# Nanobody substitutions against bactofilin

The target is bactofilin from Bacillota.

Target sequence: MENLARGNRNLKIYGTGTAAGGVYEKVSVNGEAEIAGDLDCTHLKINGNCTFHGNVKAKLFRIAGNADVDGSISGDEIKILGALTVNGDCNAESFVAKGGFTIDGLLNAGKIDISPYGPCEVKEIGGETIHVRSRFRLFVGYNHLSSETIEGDDIHLEYTKAEVVRGNRVIIGPGCEIGLVEYKETFHQAKGVKVHESKKI

Starting nanobody, numbered sequentially along the chain: QVQLVESGGGLVQAGGSLRLSCAASGSDIILASVGWYRQAPGKERELVAAIQVFSRPTYYADSVKGRFTISRDNAKNTVYLQMNSLKPEDTAVYYCAAVNLLDDSLYWGQGTQVTVSS

Folding the sequences together gives this model.
């Protein structure tokens, strides 16, 4: 297949395959794949398992299954239904995750919505709106977010363990264990949650 | 809509083995967590074993450790419970339960009877 004009080049992997990175318009994986090198695309959709051996830049990055990224992720919208491992940073305008993840670097996005259905781990989270919600409690697993520092404007956490939460308006809901909450405007905590210290800044 | 169907139950003598299967069917299924529960007559339902899809922790109740093994075949959307060295106290209806991430719902199977005779 001849290369298409920039923005029209597509990569599709059905079944098991390995492909080079590079610049594409759409990348679709249905099955199991490894992508060598850095990837830059507009739409990235994974249905299955995919390992990315470099950095991933995608305006729309959607996972239904599992993805391992050896580098960093950047894009506009990242949506995860399943599992994600990122050895670098994760930067987006919108990060929406249902399931579990590990991000070794920084998670930074304007809108962050996390629904843990397994362990979610990231040392530092920065954003404008940060919501962590469990829609119902599952006792069959460890459905928690673990972090060191969470900083944003509007923060609403459930089932989260963190050392420091800093924001303008902070709500600490059920299942949380927080060392320090620093807030500029408002702070509310649910009955029975563990907040060691809070102070208005 | 998601449906969970258990199979593999039955009657077995003490010391025997059974392998339970929990197959998920329906459209648009992404399972997050799957567990096996059991309920003996007159007792509350108890968690026996569980497996997480995303981080691989497994859980076993103390009464079954070393005898039961939970496993998963992601390609078939099926979870298994291998039950070895069965005892009369293992007699119960066994249910699987799973969470589907696409609809944020917990689903239960109808159960499968396991009866262990002395």
């Amino acid at each position: 297949m001849e290369n298409l004009a920039r923005g029209n080049r597509n990569l599709k992997i059905y079944g098991t395959g390995t492909a080079a990175g590079g610049v594409y318009e759409k990348v679709s994986v249905n099955g199991e794949a490894e992508i060598a090198g850095d990837l830059d695309c507009t739409h990235l959709k994974i249905n299955g398992n995919c390992t990315f051996h470099g950095n991933v830049k995608a305006k729309l990055f959607r996972i239904a299954g599992n993805a391992d990224v050896d580098g960093s992720i950047s894009g506009d919208e990242i949506k995860i239904l399943g599992a994600l491992t990122v050895n670098g940073d994760c930067n987006a305008e919108s990060f929406v995750a249902k399931g579990g993840f590990t991000i070794d670097g920084l998670l930074n996005a304007g809108k962050i919505d996390i629904s843990p259905y397994g362990p979610c781990e990231v040392k530092e989270i920065g954003g404008e709106t940060i919501h962590v919600r469990s829609r119902f409690r599952l006792f069959v697993g460890y459905n928690h977010l673990s972090s060191e520092t969470i900083e944003g404007d509007d923060i609403h956490l459930e089932y989260t363990k963190a050392e420091v939460v800093r924001g303008n308006r902070v709500i600490i809901g059920p299942g949380c264990e927080i060392g320090l909450v620093e807030y500029k405007e408002t702070f509310h905590q649910a009955k029975g949650v563990k907040v060691h210290e809070s102070k208005k800044i | 809509q998601v449906q969970l169907v258990e199979s593999g139950g039955g009657l077995v003598q003490a010391g025997g083995s059974l392998r339970l299967s929990c197959a998920a069917s329906g459209s648009d299924i992404i399972l997050a967590s799957v567990g096996w529960y059991r309920q003996a007559p007159g007792k509350e339902r108890e968690l026996v074993a569980a497996i997480q899809v995303f981080s691989r922790p497994t859980y076993y109740a103390d009464s079954v450790k070393g005898r039961f093994t939970i496993s998963r075949d992601n390609a078939k959307n099926t979870v298994y419970l291998q039950m070895n060295s069965l005892k009369p106290e293992d007699t119960a209806v066994y249910y699987c339960a799973a969470v589907n991430l696409l609809d944020d719902s917990l689903y239960w199977g109808q159960g499968t009877q396991v009866t262990v005779s002395s």

All structures and binding effects here are computed estimates, and none has been checked by experiment.

## G35L and L101F

What happens when the nanobody takes two larger side chains, G35L in CDR1 and L101F in CDR3? Predicted binding is reduced, so the starting design remains the incumbent, the best design so far. F101 keeps leucine's contacts with target L81, K98 and Y117, adding G99 and a backbone hydrogen bond to K98. L35 grazes target L138, where glycine had no steady contact. The nanobody also shifts, and its Q52 gains a hydrogen bond to target N143. The added bulk may disturb the fit, but neither substitution can be blamed alone.

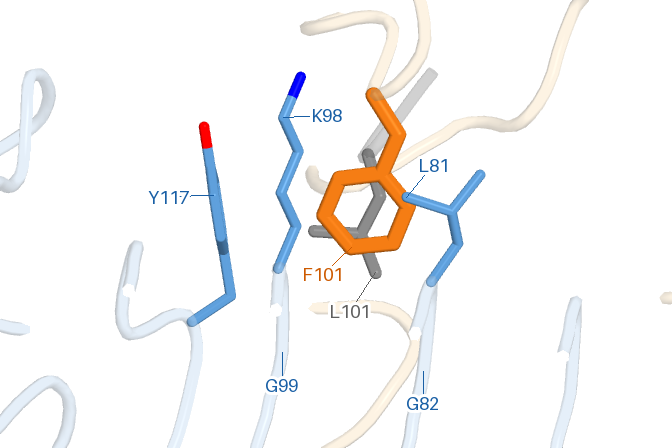
L101F beside target L81, K98 and Y117, with the old side chain gray, the new one orange and target residues blue. Each close-up shows one of several predicted models, with close polar atoms joined by dashes; only those that persist from model to model count as bonds in the text.

## P57I

How does isoleucine compare with proline at CDR2 position 57? Predicted affinity rises, and P57I is carried forward. Proline had no lasting contact, whereas I57 rests against target P119, F139 and Y142. Nanobody Q52 gains a hydrogen bond to target N143, while framework L47 loses touch with target F139. The branched hydrocarbon probably helps by covering nonpolar rings that proline left unused.

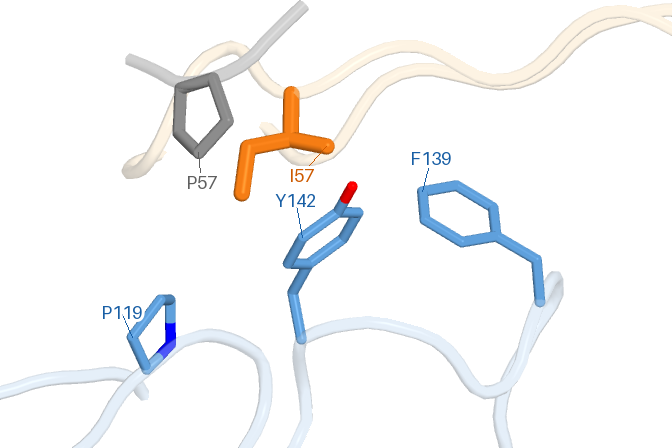
P57I with target P119, F139 and Y142.

## L101H

Can histidine stand in for leucine at CDR3 position 101? Predicted binding is sharply reduced, and the incumbent stays. L101 lies against target L81, K98 and Y117, with a backbone hydrogen bond to K98, but the mutant cannot be placed reliably on the target. A polar ring may be a poor match for the hydrocarbon parts of these side chains.

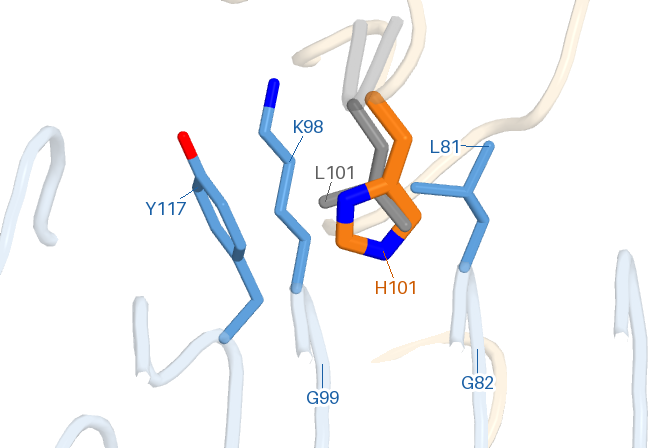
L101H with target L81, K98 and Y117.

## F54I

What does exchanging a ring for a branched chain do at CDR2 position 54? F54I scores below the incumbent and is dropped. Phenylalanine covers target G82 and A83; isoleucine keeps G82 but trades A83 for G99. Such small residues leave the target backbone exposed, and a flat ring probably lies on it better.

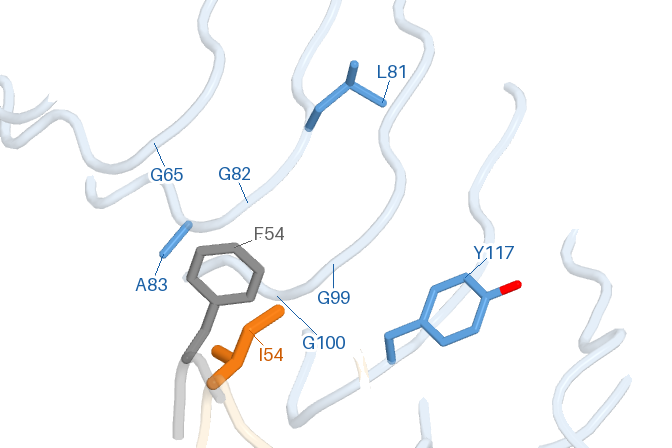
F54I with target G82, A83 and G99.

## S33E and Q52D

How does the nanobody respond to two acids, S33E in CDR1 and Q52D in CDR2? Predicted affinity falls, and neither is kept. E33 presses on target L138, which serine only brushed. D52 meets target P119, giving up glutamine's contact with F139 and hydrogen bond to N143. The nanobody shifts, with its F54 moving from target G82 to G100 and F101, and its L101 leaving target L81. Charges beside nonpolar residues and the lost bond are both plausible costs.

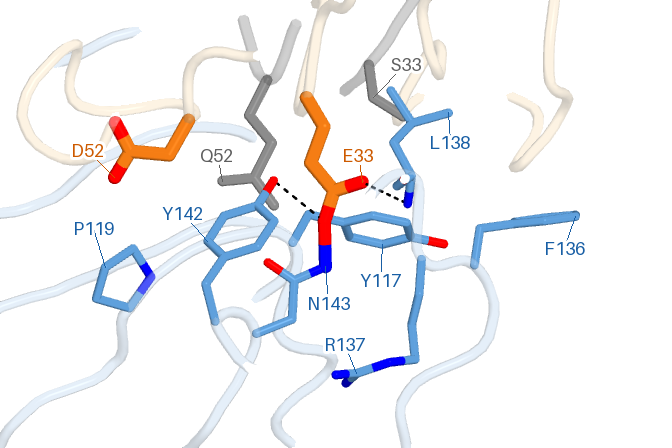
Q52D and S33E with target P119, L138 and N143.

## D104E

Does one extra methylene matter at CDR3 position 104? D104E is predicted to bind better and becomes the incumbent. Aspartate already forms a salt bridge with target K98 and a hydrogen bond to Y117. Glutamate keeps both, packs against Y117 and adds a salt bridge to target R135. Its reach appears to let one acid serve both positive residues, outweighing the loss of nanobody L101's backbone bond to target K98.

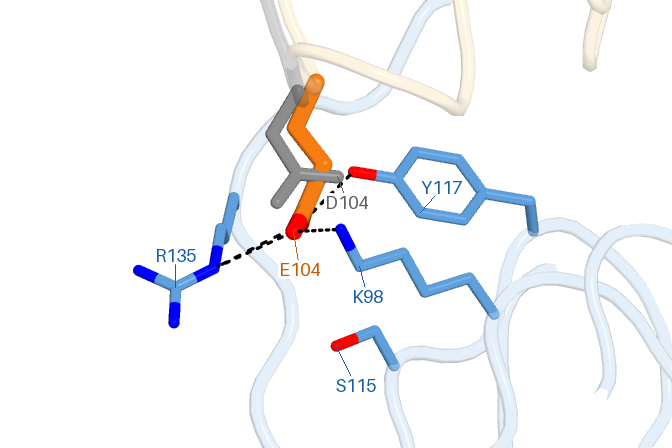
D104E with target K98, Y117 and R135.

## S33D

What does an acid do on its own at CDR1 position 33? The mutant scores far below the incumbent and is discarded. Serine makes only glancing contact with target L138, and with aspartate no dependable binding arrangement emerges. One possible cost is stripping water from a charge next to a hydrophobic side chain.

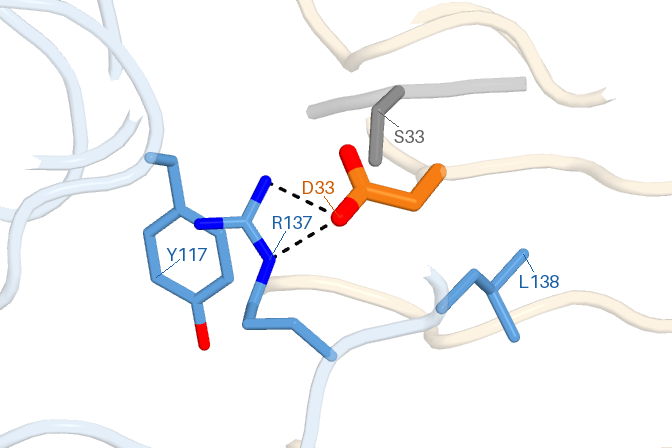
S33D with target Y117, R137 and L138.

## Q52F

How does an aromatic ring fare at CDR2 position 52? Predicted affinity falls steeply, so Q52 stays. Phenylalanine retains the contact with target F139 and adds V140 and Y142, but cannot make glutamine's hydrogen bond to N143. Nearby, nanobody F54 slips off target G65 and N66 toward G99. The new packing apparently cannot repay the lost bond and the rearrangement.

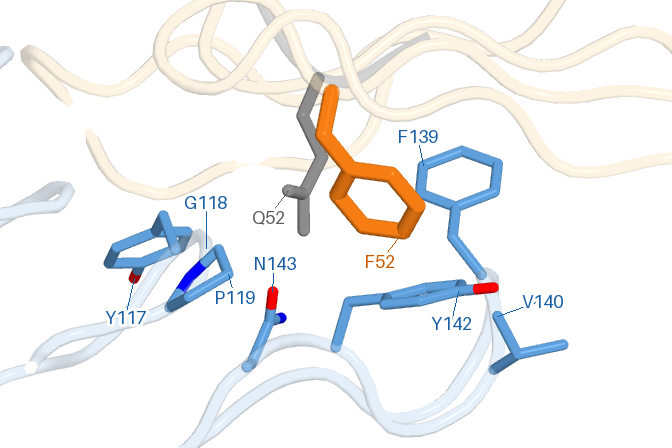
Q52F with target F139, V140, Y142 and N143.

## V34W and L101Q

What follows from pairing V34W in CDR1 with L101Q in CDR3? The mutant is predicted to bind much worse, and the incumbent holds. V34 had no steady target contact, while L101 sat against target L81, K98 and Y117; the mutant has no reliable modeled position. A polar residue at 101 echoes L101H, but the bulky tryptophan could also distort the nanobody.

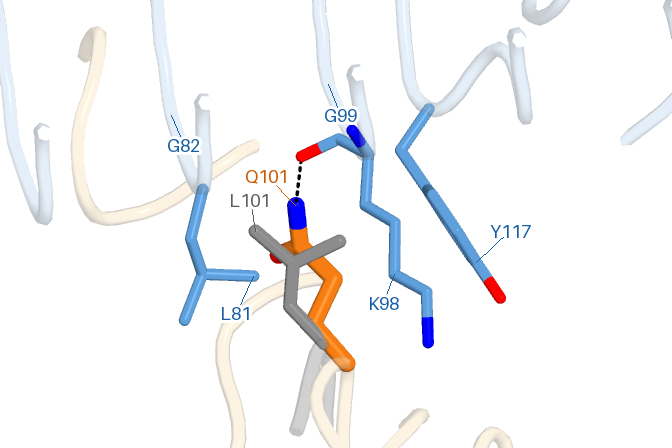
L101Q with target L81, K98 and Y117.

## F54L

Can leucine do the work of phenylalanine in CDR2? Predicted binding is reduced, and F54 is retained. In this incumbent the ring spans target G65, N66, G82 and A83, whereas leucine touches only G82 and G99. Together with F54I, this suggests that the site rewards a broad, flat shape beyond hydrophobicity alone.

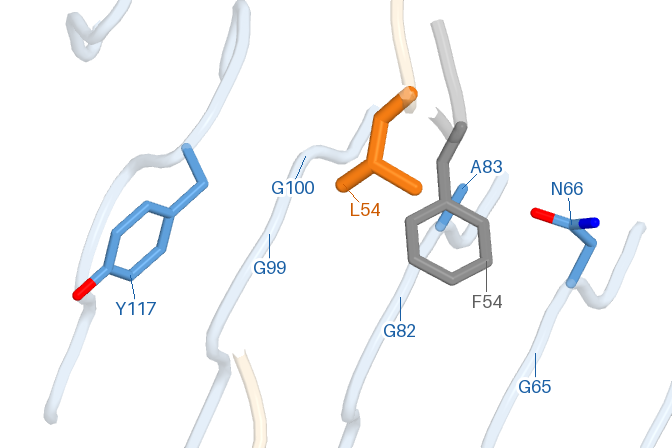
F54L with target G65, N66, G82, A83 and G99.

## V99I

What does a slightly larger hydrophobic residue bring to CDR3 position 99? Predicted binding is essentially unchanged, so the incumbent keeps valine. Isoleucine preserves the contact with target Y117 and reaches F136 and L138. Nanobody E104 gains a backbone hydrogen bond to target R135, while nanobody F54 loses target N66. The contacts do not explain why these additions bring no clear gain.

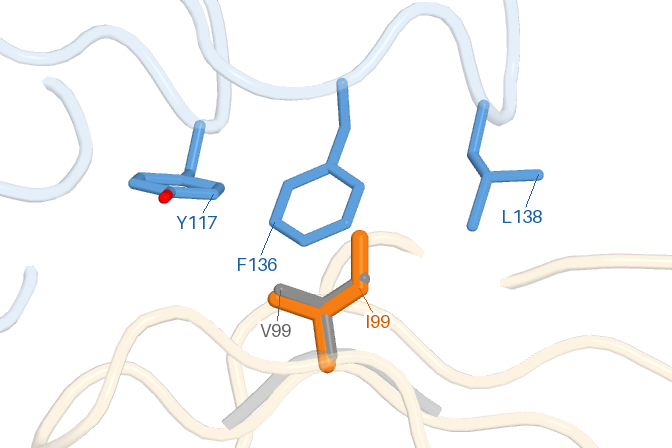
V99I with target Y117, F136 and L138.

## E104Y

Can tyrosine take over from glutamate in CDR3? Predicted binding is greatly reduced, and E104 stays. Tyrosine still touches target K98, Y117 and R135 and hydrogen-bonds to K98, but both salt bridges and the hydrogen bond to Y117 disappear. With the same neighbors in reach, the missing negative charge is the likeliest cause.

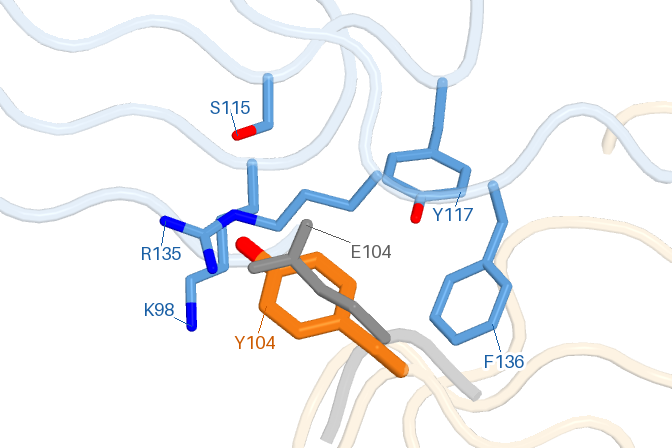
E104Y with target K98, Y117 and R135.

## I30V and L102P

What comes of combining I30V in CDR1 with L102P in CDR3? Predicted binding is improved, and both substitutions enter the incumbent. V30 keeps isoleucine's contact with target L81 but lets go of A64, and nanobody F54 loses target N66. Where L102 only skimmed target L81 and K98, P102 makes a backbone hydrogen bond to K98. Proline may hold the loop in a shape that presents its carbonyl well, though neither substitution is tested alone.

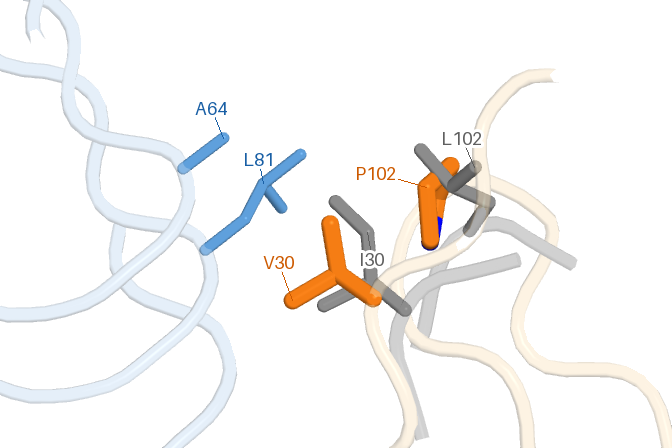
I30V and L102P with target A64 and L81.

## S33D and S105G

How does S33D in CDR1 behave in this incumbent alongside S105G in CDR3? The mutant scores below the incumbent, and both serines stay. D33 lies against target L138, where S33 now has no steady contact. G105 gives up serine's faint contact with target F136, and nanobody I57 loses target P119. The result fits the earlier trouble with acids at 33, although glycine might also loosen CDR3.

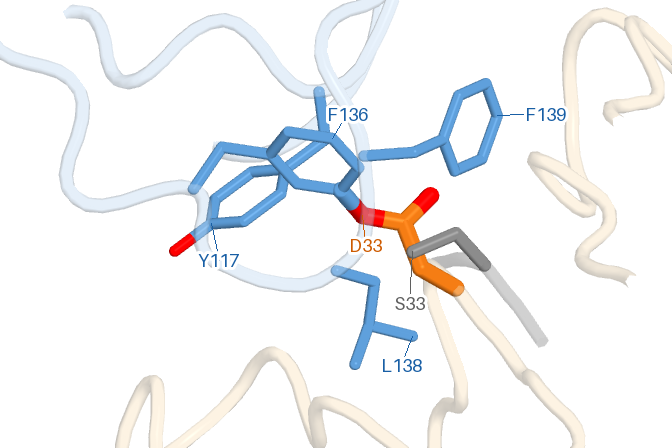
S33D with target Y117, F136, L138 and F139.

## V99K

What does a positive charge do at CDR3 position 99? Predicted affinity falls, so V99K is set aside. Valine here touches target Y117 and F136, while lysine keeps only Y117 and forms no salt bridge. Since isoleucine is tolerated, this aromatic patch seems to prefer a compact nonpolar partner.

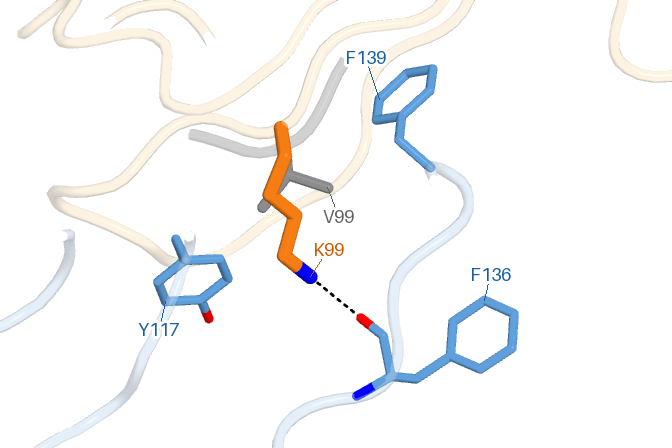
V99K with target Y117, F136 and F139.

## V53I and R56G

Do V53I and R56G, both in CDR2, alter the picture? Predicted binding is about the same, and the incumbent is kept. Neither position makes steady contact with the target before or after substitution, which probably explains why even removing a charge has little effect.

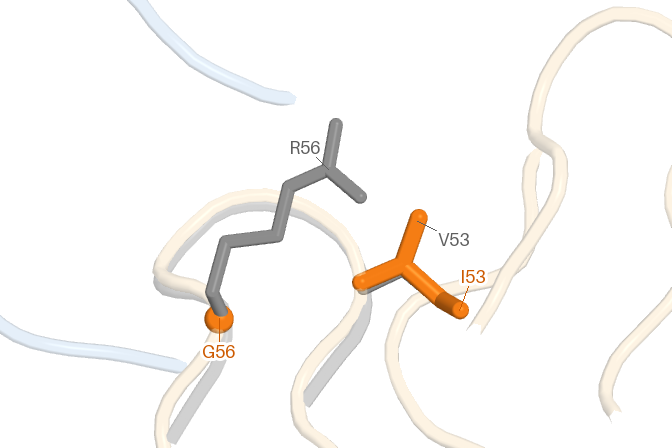
V53I and R56G, with no target residue close enough to be drawn.

## S105D

What about an acid at CDR3 position 105? S105D scores level with the incumbent and is not adopted. Serine brushes target F136, while aspartate brushes target R137 without forming a salt bridge. An opposite charge nearby seems to offer little when the contact is so marginal.

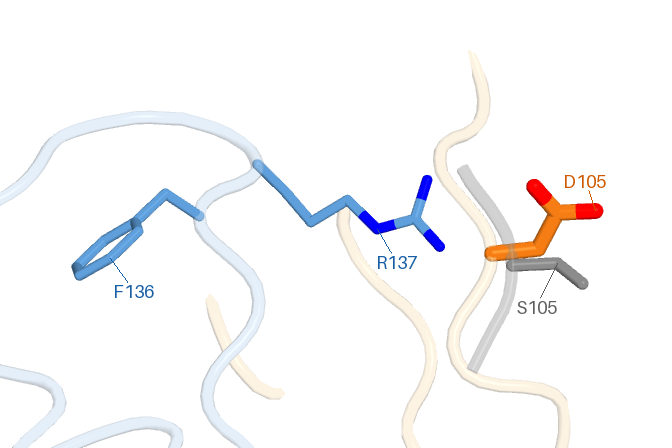
S105D with target F136 and R137.

## F54D and I57Y

How do F54D and I57Y act together in CDR2? The mutant is predicted to bind worse and is not kept. F54 covered target G65, G82 and A83, but aspartate just grazes A83. Tyrosine finds no steady partner in place of I57's contacts with target P119 and Y142. Nanobody V30 and V53 pick up target A64 and G82, respectively, apparently too little to offset two weakened patches whose costs cannot be separated.

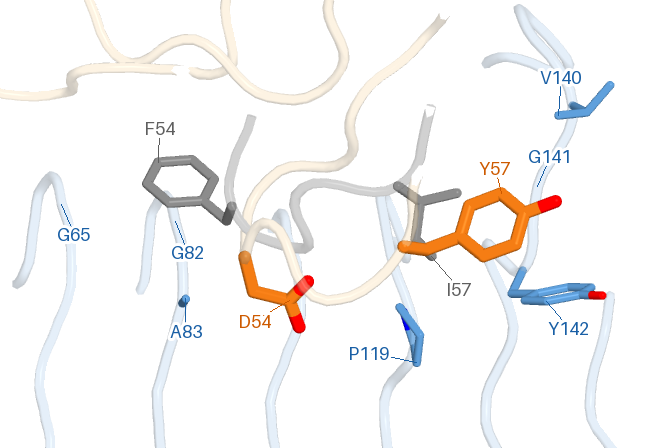
F54D and I57Y with target G65, G82, A83, P119 and Y142.

## The resulting design

The best design carries I30V, P57I, L102P and D104E. It is predicted to bind far better than the starting nanobody, and its interface is modeled with confidence.

Final sequence: QVQLVESGGGLVQAGGSLRLSCAASGSDIVLASVGWYRQAPGKERELVAAIQVFSRITYYADSVKGRFTISRDNAKNTVYLQMNSLKPEDTAVYYCAAVNLPDESLYWGQGTQVTVSS

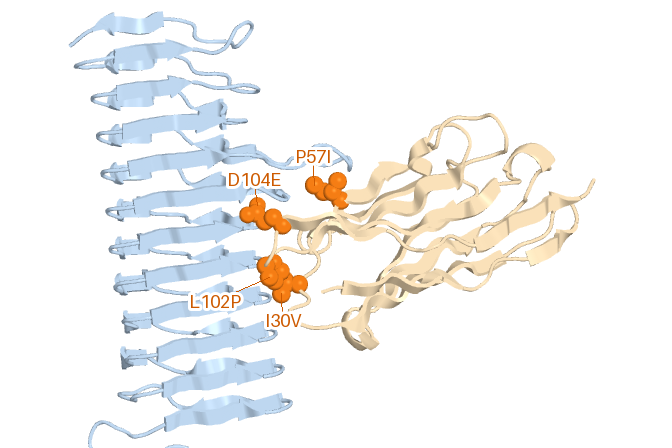
The whole final complex, with the target pale blue, the nanobody pale orange and side chains that differ from the start as orange spheres.

## What bactofilin wants from a binder

In CDR3, the predictions favor glutamate at 104, long enough to bridge target K98 and R135 while hydrogen-bonding to Y117. They favor leucine at 101 against target L81, K98 and Y117, and valine or isoleucine at 99 against target Y117 and F136. Proline at 102, with its backbone bond to target K98, is favored as a pair with CDR1 V30, which touches target L81.

In CDR2, they favor a flat aromatic ring at 54 over target G65, G82 and A83, isoleucine at 57 against target P119 and Y142, and glutamine at 52 to hydrogen-bond with target N143. Nanobody positions 53, 56 and 105 appear tolerant of the substitutions tried.

The predictions argue against acids at nanobody position 33, lysine at 99, polar side chains at 101, and giving up the amide at 52, the ring at 54 or the charge at 104. Extra contacts alone do not reliably raise predicted affinity; the side chain's shape and chemistry need to suit the patch it meets.